# Mutating a minibinder against Immunity protein 63

The target was Immunity protein 63 from Psychrobacillus, or possibly one domain of it: MKITNEEVTSKQHGLKAESNNEILNSLVKETITLNGQLGQIFKNRIDELKPVIEVLRKNNYYFKYPDNECEGMSTRGPIIDYNNNHYFVYSIDEDSVYKVNNFNTDSSEKIHFSNFIKQWDFEKAMNGLNYVLELQERFAEIHKKNQIDMRALIDKYS

The starting binder had 65 residues: MKRRKATPEERQEAKERLLRAKRIFLSVYREVKSKGLDDASSQTALGISLRNKEEALDDYKRAKQ

Predicted starting complex, target first:
């Protein structure tokens, strides 16, 4: 039986493709594992910040993302991502992410956290989460300024 | 026990509550933004109206299921 040069080349490409696929599958599996570790780091940080998040929520303070370009607001929890069309809100109670349309905030989709992290920006999410500490300071500053004004009025009219 | 489907009347009531909460939130939001308000009273009103809108939205979505 005579094997043509074209058949030999085609078989060589096929064998190389199968070998490369095994390597690719191993890389994909490791990427999934590492991404799960990032998800756990995020969840651990949620647990550390939970008292702050709960205080903000109990007092009807709203969450924002630190970038002024993100106009999203929510009382559900911290904003952890945004783009031109949506902003993303983490809900502690549901372990889920609300994908909210920037132009119609009634239009939202609830995404389980495990699905959200499959294609997420981890650093952007951590920045939004850590911003809750600055939000607490911001609302405290607002109340401090108001109390100064109130004390001045009390002095003026007493 | 499985959740009972909302009646058409219950769905309409939930929709009306959402529309009212939405109108209130938008009114507060526009005033705060246009006047650059950052005082405690304005920020509290913004947070409360936003919470009420989000809760009304959740209630309406449940009534539609």
């Amino acid at each position: 039986m005579k094997i043509t040069n074209e058949e030999v080349t085609s078989k060589q490409h096929g064998l190389k493709a199968e070998s490369n696929n095994e390597i690719l599958n191993s890389l994909v599996k490791e990427t999934i594992t590492l991404n799960g570790q990032l998800g756990q780091i995020f969840k651990n940080r949620i647990d550390e910040l939970k008292p702050v998040i709960e205080v903000l929520r109990k007092n009807n303070y709203y969450f924002k993302y630190p970038d002024n370009e993100c106009e999203g607001m929510s009382t559900r929890g911290p904003i952890i991502d945004y783009n031109n069309n949506h902003y993303f809100v983490y809900s502690i109670d549901e372990d889920s992410v609300y994908k909210v349309n920037n132009f119609n905030t009634d239009s939202s989709e609830k995404i389980h956290f495990s699905n959200f992290i499959k294609q997420w920006d981890f650093e952007k999410a951590m920045n939004g989460l850590n911003y809750v500490l600055e939000l607490q300071e911001r609302f405290a500053e607002i109340h401090k300024k108001n109390q100064i004004d109130m004390r001045a009025l009390i002095d003026k009219y007493s | 026990m499985k959740r009972r489907k909302a009646t058409p009347e219950e769905r309409q009531e939930a929709k009306e509550r959402l529309l009212r909460a939405k109108r209130i939130f938008l009114s507060v939001y526009r005033e705060v933004k246009s006047k650059g308000l950052d005082d405690a009273s304005s920020q509290t009103a913004l947070g409360i109206s936003l919470r009420n809108k989000e809760e009304a939205l959740d209630d309406y979505k449940r009534a539609k299921q």

The site was built largely from target loops, spanning N60 to Y62, M73 to R76 and N104 to S107, with S108 on a strand and R57, I142, H143 and N146 on helices. The binder met it mainly through its second helix, which carried positions 40 to 61, with help from K22 and Y29 on the first. All structures and binding outcomes here were computed, and none was checked by experiment.

## Round 1: R to E at position 51, D to E at 58

Binder R51 hydrogen-bonded to target N60 and the R57 backbone and lay against T75, while binder D58 formed a salt bridge with target R76. The mutant was classed as strongly affinity-reducing in prediction, and could not be placed reliably on the target. Glutamate cannot replace arginine as a hydrogen-bond donor, a possible cause, though the longer acid at 58 may have contributed.

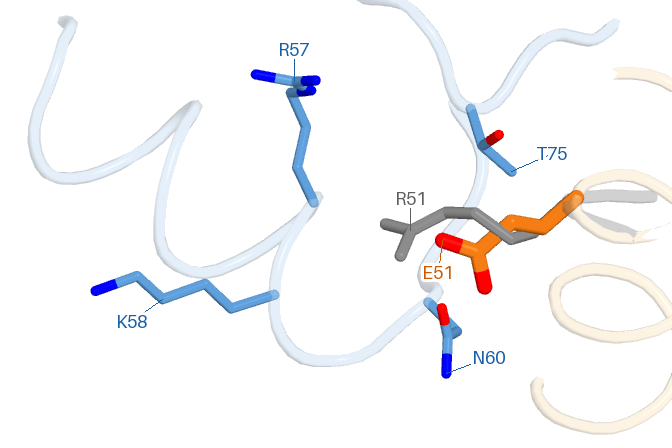
R to E at position 51, overlaid on the earlier pose near target R57, K58, N60 and T75, with the old side chain gray, the new one orange and target residues blue. Dashes in these pictures mark polar contacts in a single prediction; the text follows the consensus of the predictions, so the two can differ.

## Round 2: Q to L at position 43, L to W at 46

Binder Q43 hydrogen-bonded to target Y62, and binder L46 rested against Y62 and M73. These mutations made the binder far less sticky in the model, leaving no dependable pose. Leucine gave up the hydrogen-bonding amide, and tryptophan may have been too bulky.

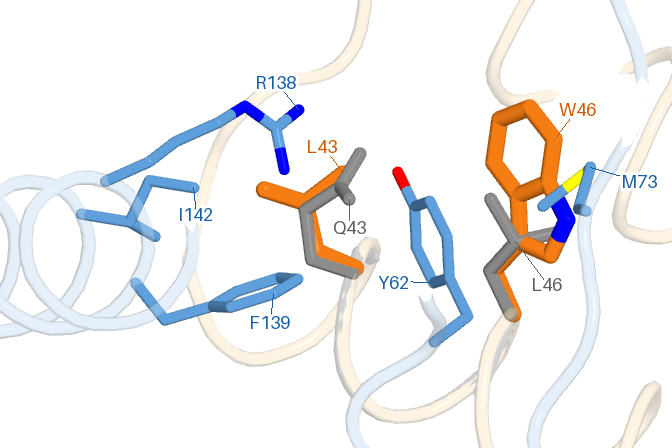
Q to L at position 43 and L to W at 46, overlaid on the earlier pose near target Y62 and M73.

## Round 3: Q to L at position 43, R to K at 51

Binder Q43 and R51 supplied hydrogen bonds to target Y62, N60 and the R57 backbone. Predicted binding placed this pair below the current lead. L43 touched target Y61, Y62 and F139, while K51 kept only T75. The lost hydrogen bonds probably mattered, despite the preserved charge. Because L43 allowed a pose here, round 2's collapse likely involved W46.

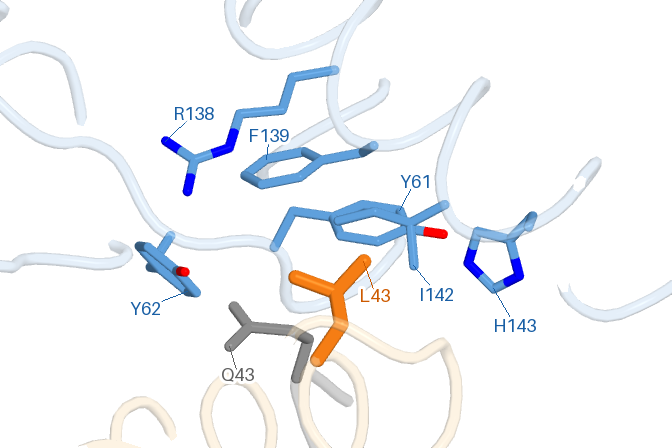
Q to L at position 43, near target Y61, Y62 and F139.

## Round 4: A to L at position 40, K to Y at 53

Binder A40 touched target N146, while binder K53 hydrogen-bonded to target T105 and formed a salt bridge with D106. With both mutations, the binder was expected to bind better, and it became the current lead.

L40 reached target I142 and H143 as well as N146. Y53 hydrogen-bonded to T105 and D106, including the D106 backbone. Elsewhere, binder K33 gained a salt bridge with target E71, and binder Q43 gained contact with target I142 and a hydrogen bond to R138. Leucine plausibly covered surface that alanine could not reach, while tyrosine kept its loop engaged, but neither could be credited alone.

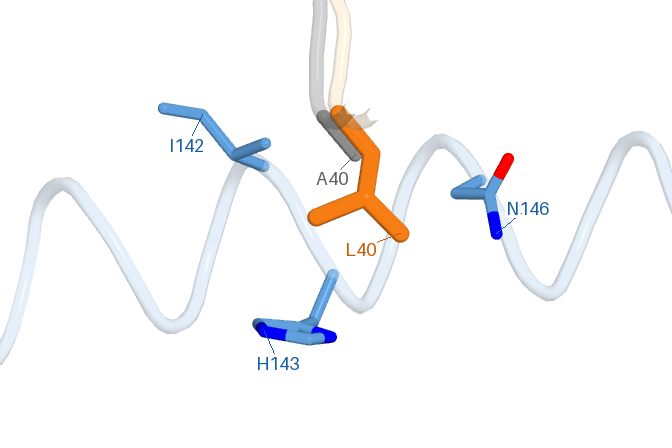
A to L at position 40, near target I142, H143 and N146.

## Round 5: D to L at position 39, L to F at 57

Binder D39, in a loop, only grazed target I142, and binder L57 lay against target D106. Predicted affinity fell steeply, and the binding position became uncertain. Phenylalanine may have crowded the D106 loop, or losing aspartate may have unsettled the start of the binder's second helix.

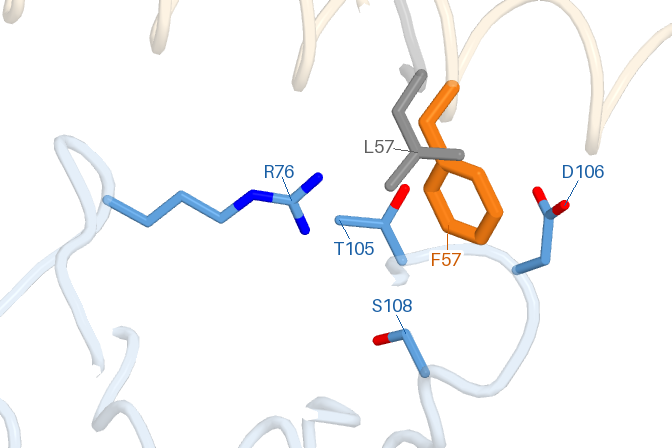
L to F at position 57, near target R76, T105, D106 and S108.

## Round 6: L to I at position 57, K to Y at 61

Binder L57 contacted target D106, and binder K61 hydrogen-bonded to target S108. The computed effect on binding was roughly null, so the lead stayed. I57 still touched D106, and Y61 bonded to the D106 backbone instead of S108. Binder K22 gained a hydrogen bond to target N104, while binder Y53 lost one to D106 and settled against T105. These exchanges may have balanced out.

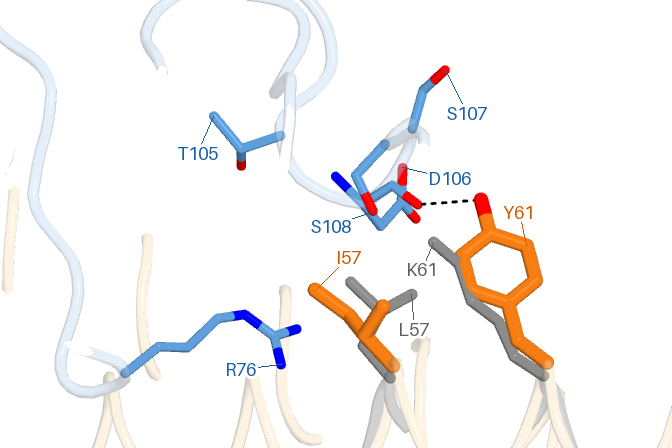
L to I at position 57 and K to Y at 61, near target D106, S107 and S108.

## Round 7: K to R at position 33, E to M at 54

Binder K33, on the first helix, paired with target E71. Binder E54 hydrogen-bonded to target S74 and T75, including the T75 backbone, and lay against R76. The prediction classed the mutant as sharply affinity-reducing, with no trustworthy pose. Arginine kept the charge at 33, so suspicion fell mainly on methionine, a poor substitute for a carboxylate in hydrogen bonds.

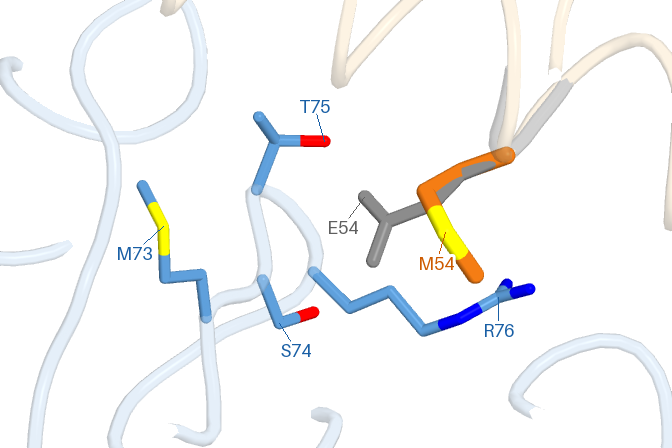
E to M at position 54, overlaid on the earlier pose near target S74, T75 and R76.

## Round 8: L to S at position 50, K to H at 61

Binder L50 sat against target M73, S74 and T75, and binder K61 bonded to target S108. The modelled binder became far less sticky and found no settled position. Since 61 had accepted tyrosine, the likelier cause was small, polar serine leaving the M73 loop uncovered.

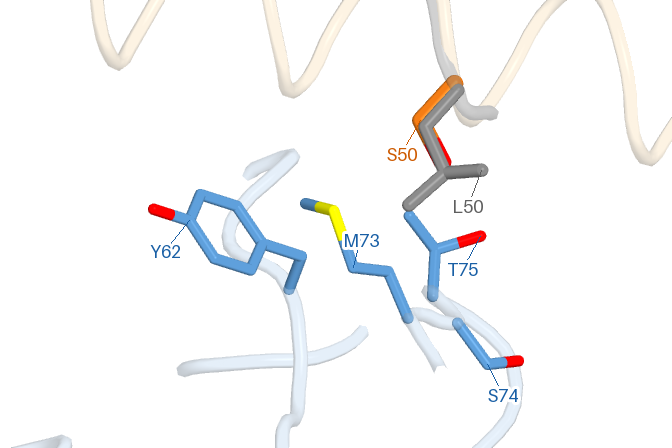
L to S at position 50, overlaid on the earlier pose near target M73, S74 and T75.

## Round 9: L to Y at position 18, E to N at 54

Binder L18, on the first helix, just brushed target D106, while binder E54 bonded to target S74 and T75. The variant placed far below the current lead in predicted binding, and its pose was unreliable. Asparagine, shorter and uncharged, may have failed to hold that loop, although tyrosine's part was unknown.

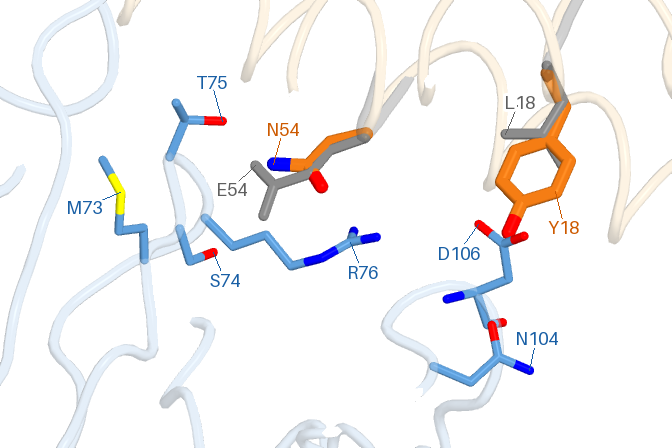
L to Y at position 18 and E to N at 54, overlaid on the earlier pose near target S74, T75 and D106.

## Round 10: K to E at position 22, L to T at 40

Binder K22 formed a salt bridge with target D106, and binder L40 covered target I142, H143 and N146. This binder was expected to bind much worse, and no convincing complex emerged. Glutamate would face a like charge at D106, and threonine offered less nonpolar surface, so either could have been responsible.

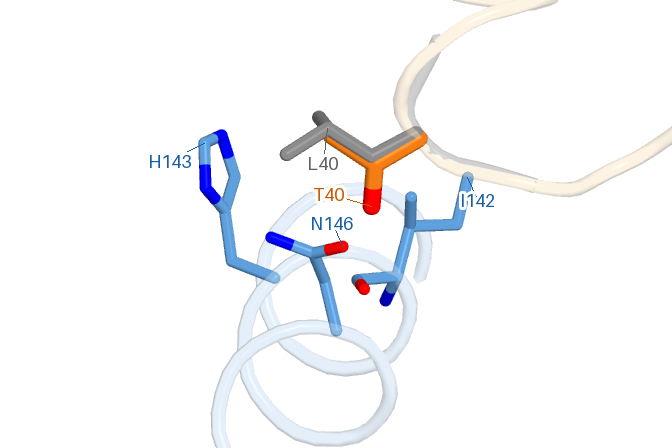
L to T at position 40, overlaid on the earlier pose near target I142, H143 and N146.

## Round 11: E to Q at position 9, L to K at 18

Both positions lay on the binder's first helix, where E9 had no lasting target contact and L18 skimmed target D106. Predicted affinity rose, and this variant became the current lead, retaining L40 and Y53.

K18 lay against D106 and formed a salt bridge with it, while Q9 still made no lasting contact. Binder K61 gained a hydrogen bond to the D106 backbone, and binder Q43 lost its bond to target R138. Placing another positive charge beside the aspartate was the natural explanation, though removing the charge at 9 could also have helped.

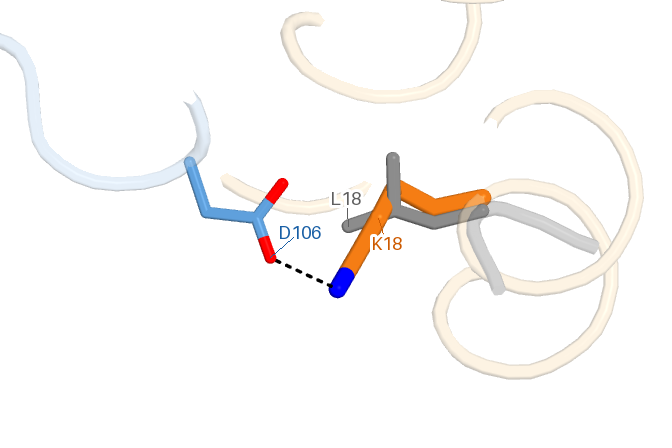
L to K at position 18, near target D106.

## Round 12: L to V at position 40, L to F at 50

Binder L40 met target I142, H143 and N146, and binder L50 met target M73, S74 and T75. The computed effect was strongly unfavorable, without a credible pose. Both replacements were hydrophobic, which suggested that shape mattered: valine is shorter and less suited to helices, and phenylalanine is bulkier.

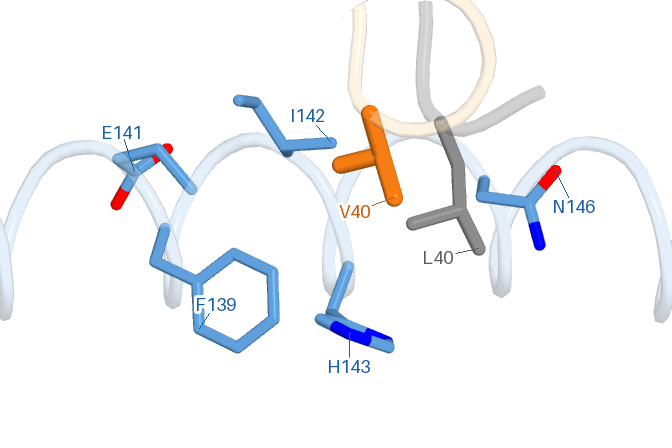
L to V at position 40, overlaid on the earlier pose near target I142, H143 and N146.

## Round 13: L to Y at position 46, Y to Q at 53

Binder L46 rested on target Y62 and M73, while binder Y53 hydrogen-bonded to target T105 and D106. The mutant was predicted to be heavily affinity-reducing, and its placement was unresolved. As in round 2, an aromatic ring at 46 may not have fitted, and glutamine may also have missed tyrosine's partners.

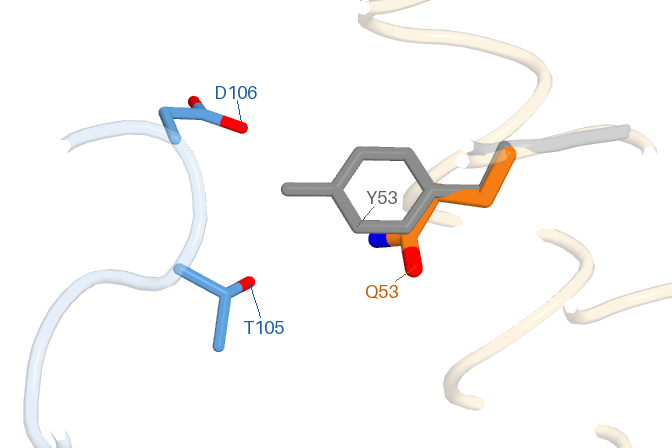
Y to Q at position 53, overlaid on the earlier pose near target T105 and D106.

## Round 14: I to K at position 48, E to N at 54

Binder I48 touched target N60, and binder E54 bonded to target S74 and T75. The mutations left the binder much less sticky in prediction, with no secure pose. N54 had now fared badly with different partners, strengthening the case against it, although K48 might also have been repelled by target R57 or K58.

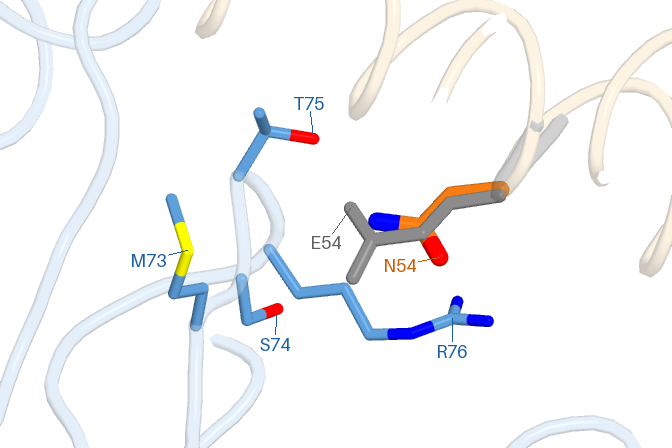
E to N at position 54, overlaid on the earlier pose near target S74, T75 and R76.

## Round 15: E to D at position 54, L to F at 57

Binder E54 engaged target S74, T75 and R76, and binder L57 touched target D106. Modelled binding fell far below the current lead, and the arrangement was doubtful. Aspartate kept the charge but may have lacked the reach. However, F57 had also accompanied round 5's loss, so the causes could not be separated.

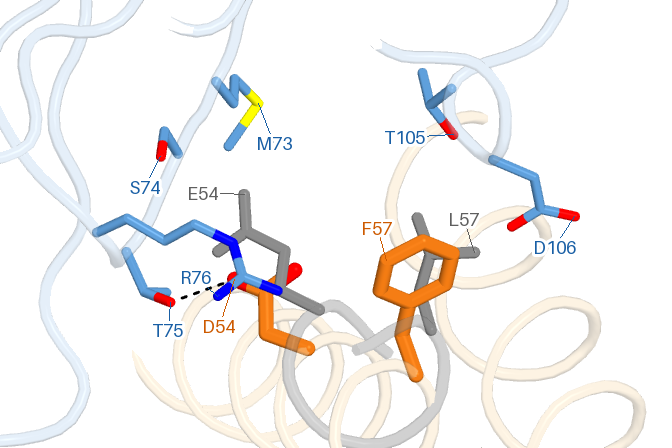
E to D at position 54 and L to F at 57, near target S74, T75, R76 and D106.

## Round 16: Q to M at position 43, R to S at 51

Binder Q43 bonded to target Y62 and touched I142, while binder R51 bonded to target N60 and the R57 backbone and touched T75. The variant was expected to bind worse. M43 contacted target Y61, Y62 and I142 without a hydrogen bond, and S51 kept N60 and T75 but lost R57. As in round 3, extra nonpolar contact apparently did not repay the lost bonds to Y62 and R57.

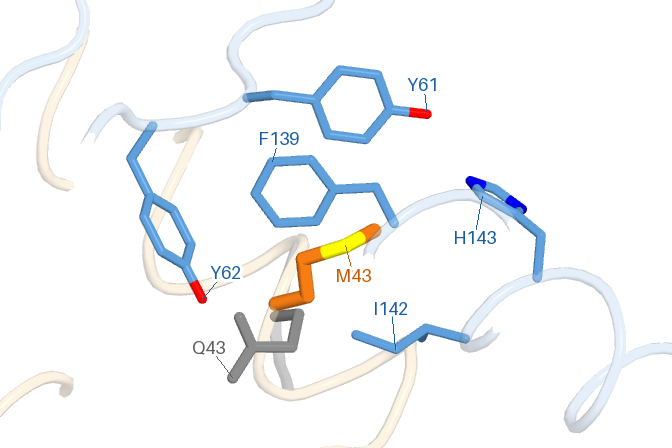
Q to M at position 43, near target Y61, Y62 and I142.

## Round 17: D to Y at position 38, L to Q at 40

Binder D38, in a loop, lightly touched target I142, and binder L40 spanned I142, H143 and N146. Predicted affinity dropped sharply. Y38 remained marginal, while Q40 hydrogen-bonded to H143 but lost I142 and N146. Binder L50 gained contact with target Y62. The new hydrogen bond was probably a poor trade for leucine's broader coverage, though Y38 may have shared the blame.

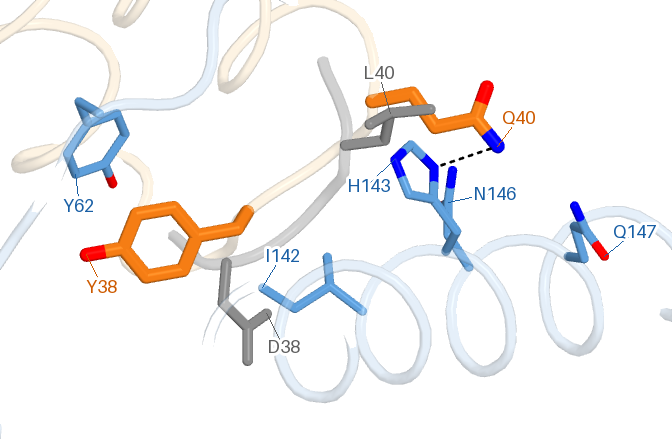
D to Y at position 38 and L to Q at 40, near target I142, H143 and N146.

## The final design

The best design came from round 11 and carried Q9, K18, L40 and Y53. Its predicted binding was far better than the starting binder's, and its interface was modelled with confidence.

Its sequence was: MKRRKATPQERQEAKERKLRAKRIFLSVYREVKSKGLDDLSSQTALGISLRNYEEALDDYKRAKQ

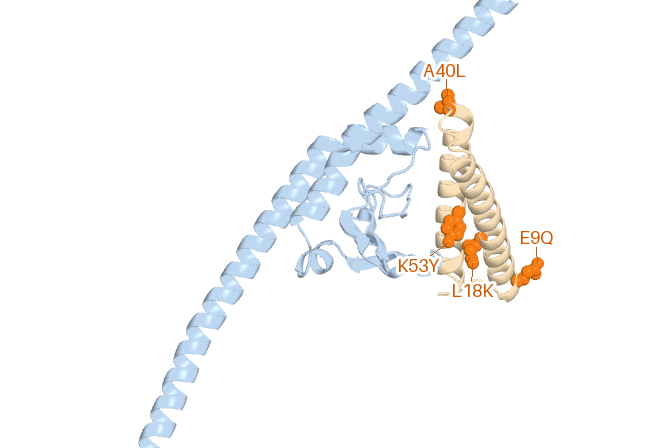
The final complex, with the target pale blue, the binder pale orange and side chains that differ from the start as orange spheres.

## What this target wants

Because mutations came in pairs, each preference remained an inference. The predictions favored leucine at binder position 40 against target I142, H143 and N146, at 46 against Y62 and M73, and at 50 against the M73 loop. They favored keeping the hydrogen-bonding side chains too: glutamine at 43 for target Y62, arginine at 51 for N60 and the R57 backbone, and glutamate at 54 for S74 and T75.

Around target D106, the favored arrangement was lysine at binder positions 18 and 22, tyrosine at 53, and leucine or isoleucine at 57. Position 61 tolerated tyrosine alongside I57. The best design also retained binder Y29 against target M73, I48 against N60 and D58 opposite R76.

The predictions argued against aromatic rings at 46, 50 and 57, smaller or polar residues at 40 and 50, acids at 22 and 51, and every replacement tried at 43, 51 and 54, even those that kept the charge.